A phenylalanine on a loop of the bacterial flagellar assembly factor FliW sits among aromatic and proline side chains, forming a patch that the first helix of an 87-residue minibinder lies across. All structures and binding outcomes described here are inferred by computation, not measured.

The target, FliW: MWHQTCRKEPSTEVERRMKIRTRQFGEIEFDEDKVIHFPKGIIGFEDCRRFLVVHDEDYEPFRWLIAVDRQEIGFPVLNPFLAVEDYAQELPNSLVERLFAADELMDLFCVVTLKGEGGRVTINLKSPIVIDYQQKQGEQMVLPSESLPISHPIS

The starting binder: MEEDDEEDEDEIFKEVAKILKKRTLKMLARFVKEGQPDKFKLFFRGRTEKEIEKLLDEVDELMKKTGDGVDPEKLEKFAEELLSLMR

This is the structural model for those sequences.
């Protein structure tokens, strides 16, 4: 009888640990299953297709999208509802329903620019990023409203 | 002017983070007082129960400092409703 299934092979999350050296947070070790795939990349960085969502208590409520394959590339991001309370009005109804759904593991982020217009910290409300943690997929979308700013001040 | 210093950028970022966190806590306190756990959830999707509990403790502390404290039973009921929405 063949007992190949009796071999002690690491097949858990520990076996899939990855390491990257980031500019913002130094060396980070993470489970490969935390990597989010962006099929179209992010505007301006369309060749970066694999990202890690990272946070540090010192930078709450910000998060960082770190390009796994180009570790010098990282974006501070922020939940846009923290900048504009009624931002849900700008989103497709289907997306809002998914964000409220109890069984959906999703985040909505907008890219933050530290030295935006006028030397202020700004957030791009026009082009939010949707992350689906169950499917490990992310997408940056461009909202149709012409009144949505690319450089909304938050400081 | 210290705009050419990389350490200035980090300092500015942390300063903005403090402002946003304070504003966030005030907004979340309003959701607790008004009994709106669904709005609270929208802001913190994808967070662990431990992270949510820590945040609620910070909100409770803020409300006590500003004289806007709520009945502990109301806060606990809100927390239970919120955590049940997260699964």
């Amino acid at each position: 009888m063949w007992h190949q299934t009796c071999r002690k092979e690491p097949s858990t999350e520990v076996e899939r640990r990855m390491k990257i050296r980031t500019r913002q947070f130094g060396e980070i070790e993470f489970d490969e299953d935390k990597v989010i795939h962006f099929p179209k990349g992010i505007i301006g960085f369309e060749d970066c297709r694999r990202f890690l969502v990272v946070h540090d208590e010192d930078y709450e409520p910000f998060r960082w999208l770190i390009a796994v394959d180009r570790q010098e590339i990282g974006f501070p991001v922020l939940n846009p509802f923290l900048a504009v309370e009624d931002y849900a009005q700008e989103l497709p109804n289907s997306l809002v329903e998914r964000l409220f759904a109890a069984d959906e593991l999703m985040d909505l982020f907008c890219v933050v620019t530290l030295k935006g217009e006028g030397g202020r910290v700004t957030i791009n409300l026009k082009s939010p990023i949707v992350i689906d943690y169950q499917q490990k997929q992310g997408e940056q979308m461009v909202l149709p409203s012409e009144s949505l700013p690319i450089s909304h001040p938050i400081s | 002017m210290e705009e050419d210093d990389e350490e200035d950028e980090d300092e500015i970022f942390k300063e903005v983070a403090k402002i946003l966190k304070k504003r966030t806590l005030k907004m979340l306190a309003r959701f607790v007082k008004e009994g709106q756990p669904d709005k609270f959830k929208l802001f913190f999707r994808g967070r662990t129960e431990k992270e949510i509990e820590k945040l609620l403790d910070e909100v409770d502390e803020l409300m006590k400092k500003t004289g806007d404290g709520v009945d502990p039973e109301k806060l606990e009921k809100f927390a239970e409703e919120l955590l049940s929405l997260m699964r």

That phenylalanine is target F62, touched by binder F13, V16, A17 and L20. The binder's second helix meets another hydrophobic patch, around target F81, L99 and F100.

The first trial makes F13M/G69P in the starting design. Binder F13, in helix 1, nestles among target Y59, F62, W64, P76 and L114, while loop residue G69 has no lasting target contact. The result is a better predicted binder and becomes the running best. M13 keeps the same neighbours, and its flexible chain may fit them more easily than a rigid ring. P69 stays off the interface but could stiffen its loop, so neither replacement can take the credit alone.

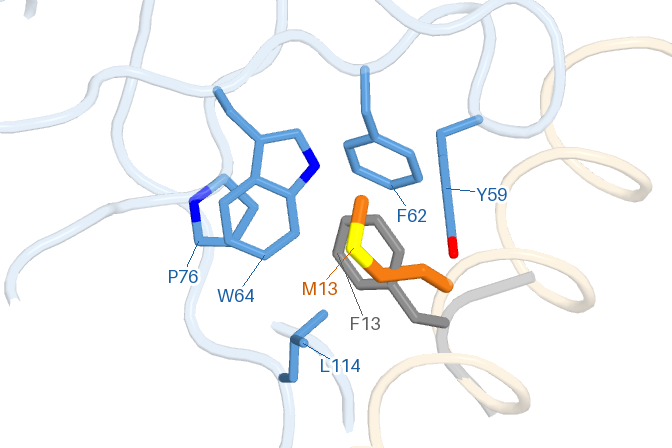
Binder F13M, with the old side chain gray and the new one orange, among target Y59, F62, W64, P76 and L114 in blue. Here and below, any dashes link polar atoms that lie close in one sampled model; a bond that most other predictions lack is treated as absent in the text.

Trial 2 is I12L/L20T, both in helix 1. Binder I12 only grazes target L114, K115 and V121, and L20 rests on target P61, F62 and L78. This pair makes a better predicted binder and is carried forward. L12 settles against target V121, while the smaller T20 retains the leucine's partners. Closer packing at position 12 is a plausible cause, though the replacements are not tested separately.

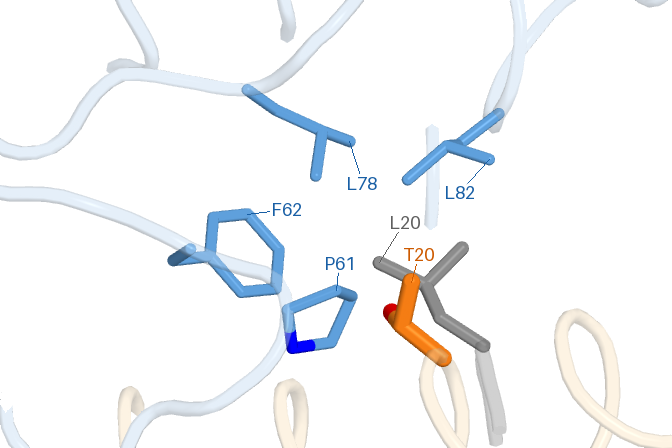
Binder L20T beside target P61, F62, L78 and L82.

In trial 3, G46Y replaces a loop glycine that brushes target M106 and D107. Predicted binding is about the same, and the running best stands. The tyrosine finds no stable partner, so its ring apparently adds no useful interface.

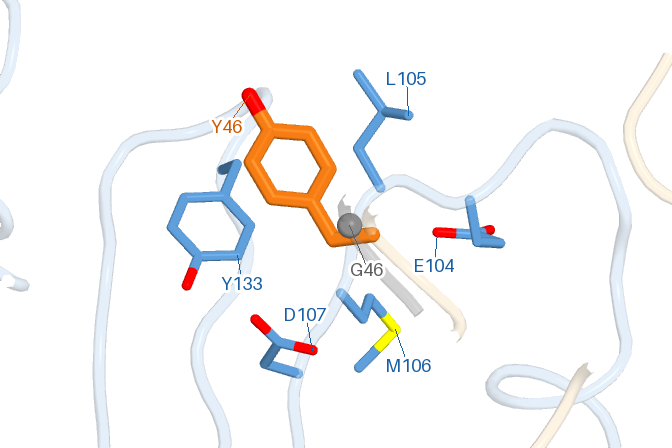
Binder G46Y near target E104, M106 and D107.

Trial 4 combines D10E/V16L in helix 1, where D10 lightly touches target Y59 and V16 lies against target F62 and V121. The variant is neither a better nor a poorer predicted binder and is set aside. E10 remains marginal. L16 also reaches target I154, but binder K21 loses target E60, and these changes may offset each other.

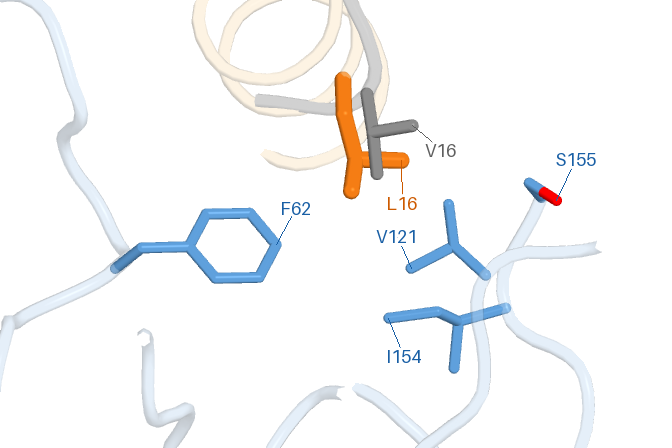
Binder V16L with target F62, V121, I154 and S155.

Trial 5 is K14R/L85I. Binder K14 leans on target Y59, and L85, in helix 4, has no regular contact with FliW. Predicted binding hardly moves, so neither replacement is kept. R14 adds a salt bridge to target D58, but exposed charge pairs often yield little because water already solvates both partners well.

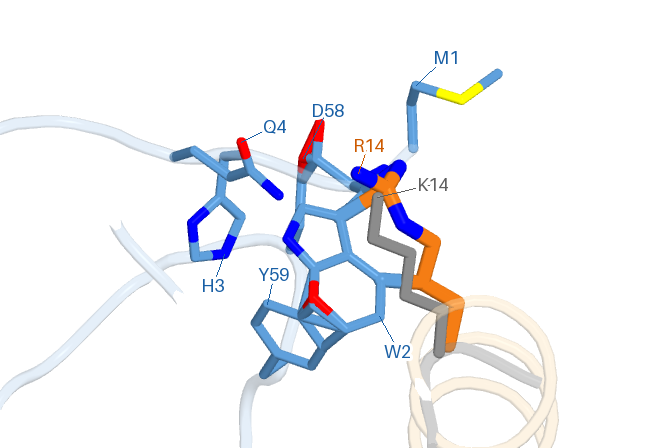
Binder K14R with target D58, Y59 and the target's N-terminal residues.

Trial 6 makes T20V/K54N. Binder T20 touches target P61, F62 and L78, and K54, in helix 3, pairs with target E57. The design is a comparable predicted binder and is not adopted. V20 holds P61 and F62 but not L78, and N54 gives up the salt bridge. Unless the effects cancel, neither the threonine hydroxyl nor that bridge seems essential.

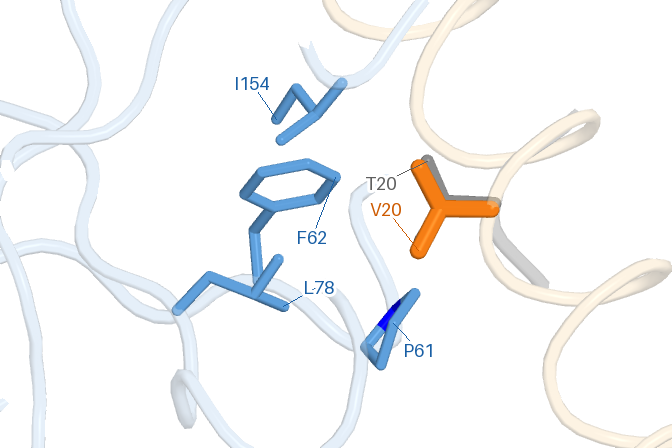
Binder T20V near target P61, F62, L78 and I154.

In trial 7, K21N/L42K alters a helix 1 lysine lying against target E60 and a helix 2 leucine seated on target F81 and F100. This is a far poorer predicted binder, and it is dropped. The binder shifts on the target, N21 loses E60, and K42 leaves F81 and hydrogen-bonds to the backbone of target A101 and E104. A charged group probably suits the leucine's hydrophobic seat badly, although K21N may share the blame.

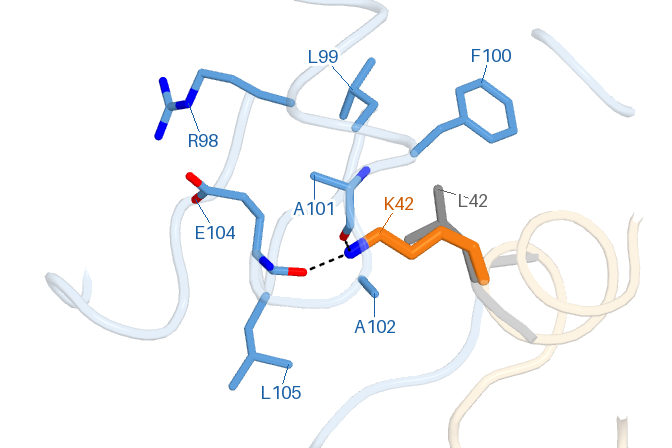
Binder L42K, with the old binder laid onto the new pose, near target L99, F100, A101 and E104.

Trial 8, K21S/L42W, again replaces the lysine on target E60 and the leucine on target F81 and F100. It gives a poorer predicted binder than the running best. S21 hydrogen-bonds to the E60 backbone, and W42 spreads over target N79, F81, L99, F100 and L108. Meanwhile binder F43 loses its backbone hydrogen bond to N79, and binder F44 loses target L82. The bulky indole may win its contacts at its neighbours' expense, though the serine's part is unresolved.

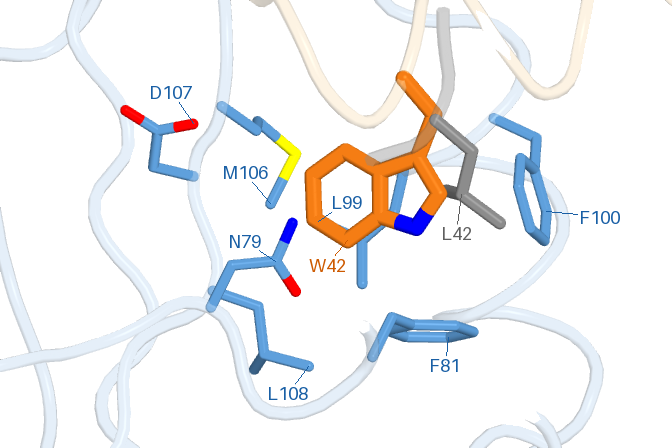
Binder L42W among target N79, F81, L99, F100 and L108.

Trial 9 makes K14R alone, at the lysine resting on target Y59. Predicted binding is essentially unchanged, and lysine stays. The arginine keeps Y59 and again bridges to target D58, supporting the inference from trial 5 that this added pairing is worth little.

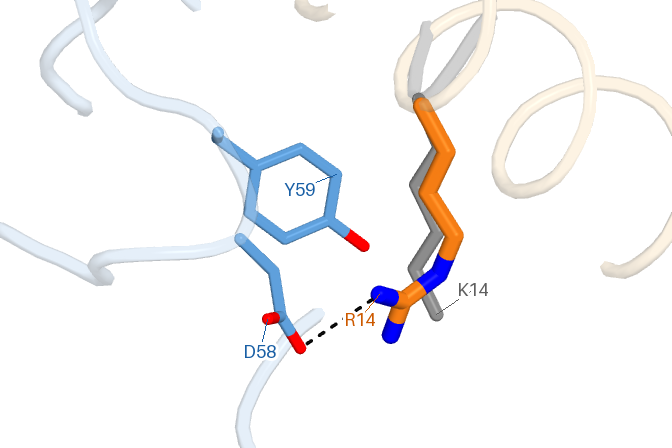
Binder K14R beside target D58 and Y59.

Trial 10 is R45K, in the loop after helix 2. The arginine lies against target L99 and hydrogen-bonds to its backbone. With lysine the design is a better predicted binder and becomes the running best. K45 hydrogen-bonds to the backbone of target R98, L99, A101 and E104 and lies along L99, E104 and M106. Here a target helix ends in a loop, an arrangement that leaves carbonyl oxygens available. A compact ammonium group probably fits among them better than arginine's broad, flat guanidinium.

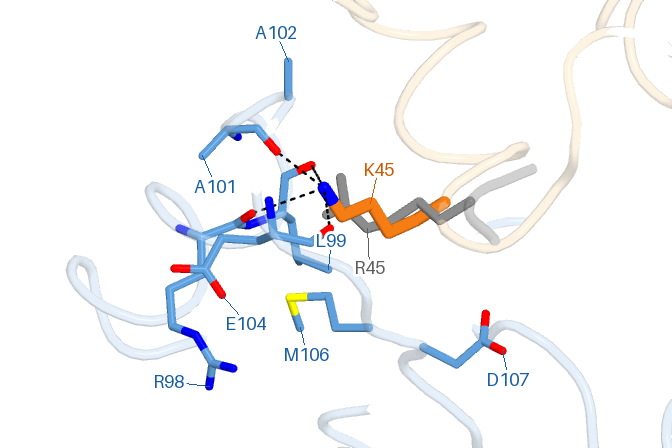
Binder R45K with target R98, L99, A101, E104 and M106.

In trial 11, K41I replaces a helix 2 lysine that hydrogen-bonds to the backbone of target F100. The outcome is a similar predicted binder, leaving the running best in place. I41 makes nonpolar contact with F100 instead, which looks like a roughly even trade.

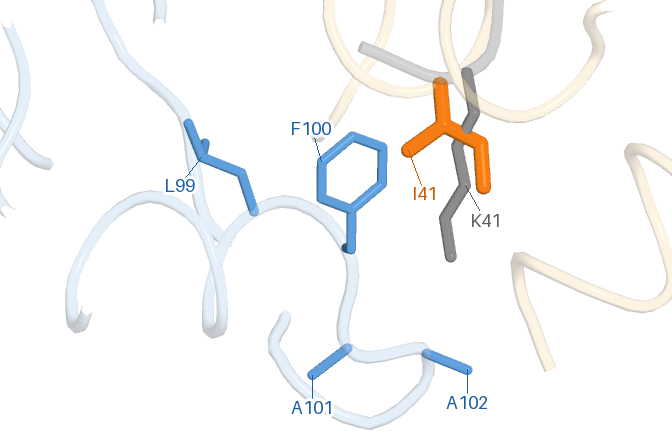
Binder K41I near target L99, F100, A101 and A102.

Trial 12 changes adjacent helix 2 residues, L42I/F43Y. In the running best, L42 contacts target F81, L99 and F100, and F43 contacts target F81, L82 and E85. A poorer predicted binder results, and both replacements are discarded. The new residues keep their hydrophobic partners and form backbone hydrogen bonds to target N79, but E85 loses touch with binder positions 39 and 43. Isoleucine's branching or tyrosine's hydroxyl may disturb the fit, and this trial cannot say which.

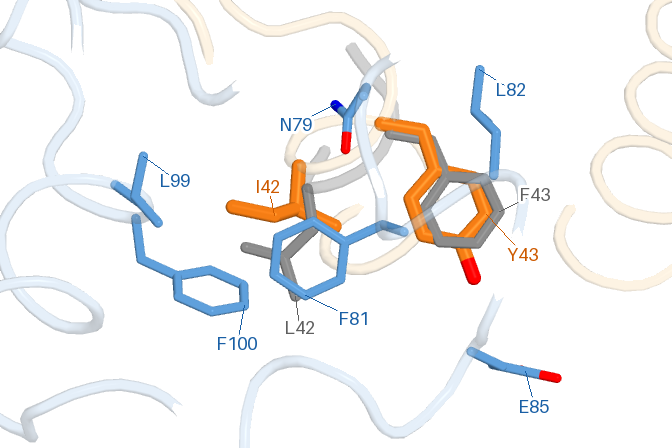
Binder L42I/F43Y with target N79, F81, L82, E85, L99 and F100.

Trial 13 makes T24L at a helix 1 threonine touching target L82. The variant is a poorer predicted binder, so threonine remains. L24 keeps L82 and reaches target P61, yet binder E6, E9 and F31 lose interactions with target R23, K115 and E85, respectively. The larger side chain may nudge the whole helix out of place.

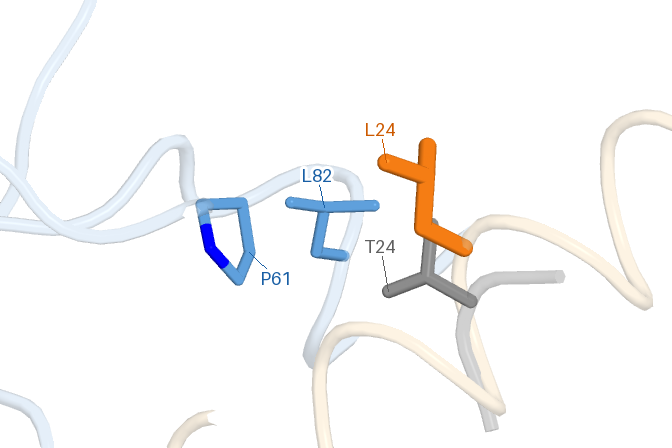
Binder T24L beside target P61 and L82.

Trial 14 is M27I/R47K. Binder M27, in helix 1, lies against target E85. Loop residue R47 forms a salt bridge with target E60 and a hydrogen bond to the target P61 backbone, close to the like charge of target R63. The pair yields a far poorer predicted binder and is rejected. I27 scarcely reaches E85, and K47 keeps its charged neighbours but loses the backbone bond. Either loss could matter, so the benefit of lysine at position 45 cannot be assumed here.

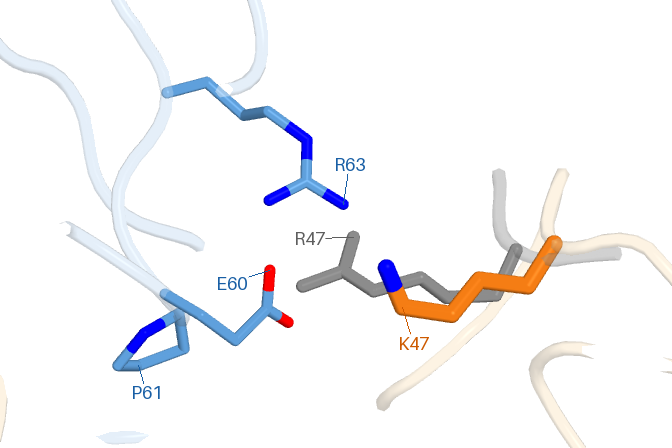
Binder R47K near target E60, P61 and R63.

Trial 15 makes L42F alone, at the leucine seated on target F81, L99 and F100. This design is a poorer predicted binder and is not kept. F42 touches target F81, A88 and F100 but no longer L99, and binder K45 loses target M106. Together with the other variants at position 42, this suggests that shape matters as well as hydrophobicity.

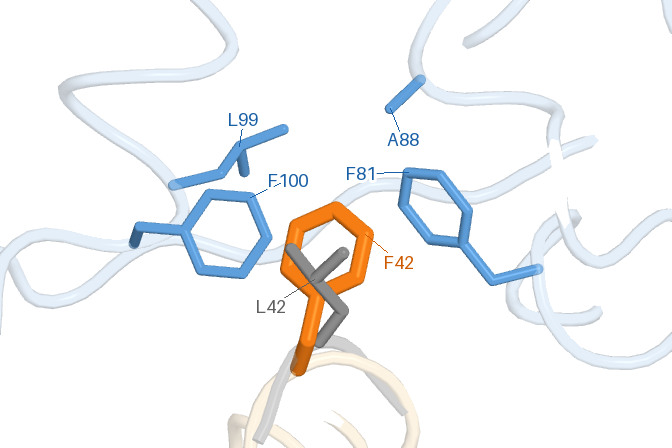
Binder L42F among target F81, A88, L99 and F100.

The overall best is the design from trial 10, carrying I12L/F13M/L20T/R45K/G69P. It is a far better predicted binder than the start, and its interface is modelled with confidence.

Its sequence: MEEDDEEDEDELMKEVAKITKKRTLKMLARFVKEGQPDKFKLFFKGRTEKEIEKLLDEVDELMKKTGDPVDPEKLEKFAEELLSLMR

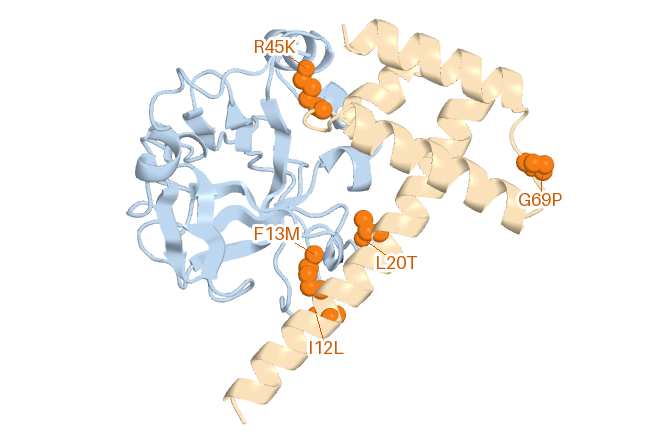
The final complex, with the target pale blue, the binder pale orange and side chains that differ from the start as orange spheres.

The predictions favor a binder that covers both hydrophobic patches of FliW with closely fitted side chains. Across target Y59, F62 and V121, helix 1 supplies nonpolar L12, M13, V16 and A17, with a small residue such as threonine or valine at 20. Across target F81, L82, L99 and F100, helix 2 supplies L42 and F43, and every design that replaces this leucine is a poorer predicted binder.

Among polar contacts, the clearest preference is for lysine at binder position 45, facing the target backbone from R98 to E104. Binder M27 and R47 are best retained, though their separate roles are unresolved. Extra reach at binder positions 14, 16 and 46 brings no evident gain. The predictions argue against enlarging binder T24 to leucine, against an aromatic ring at 42 and, less certainly, against a charge there, even when the new side chain touches more of the target.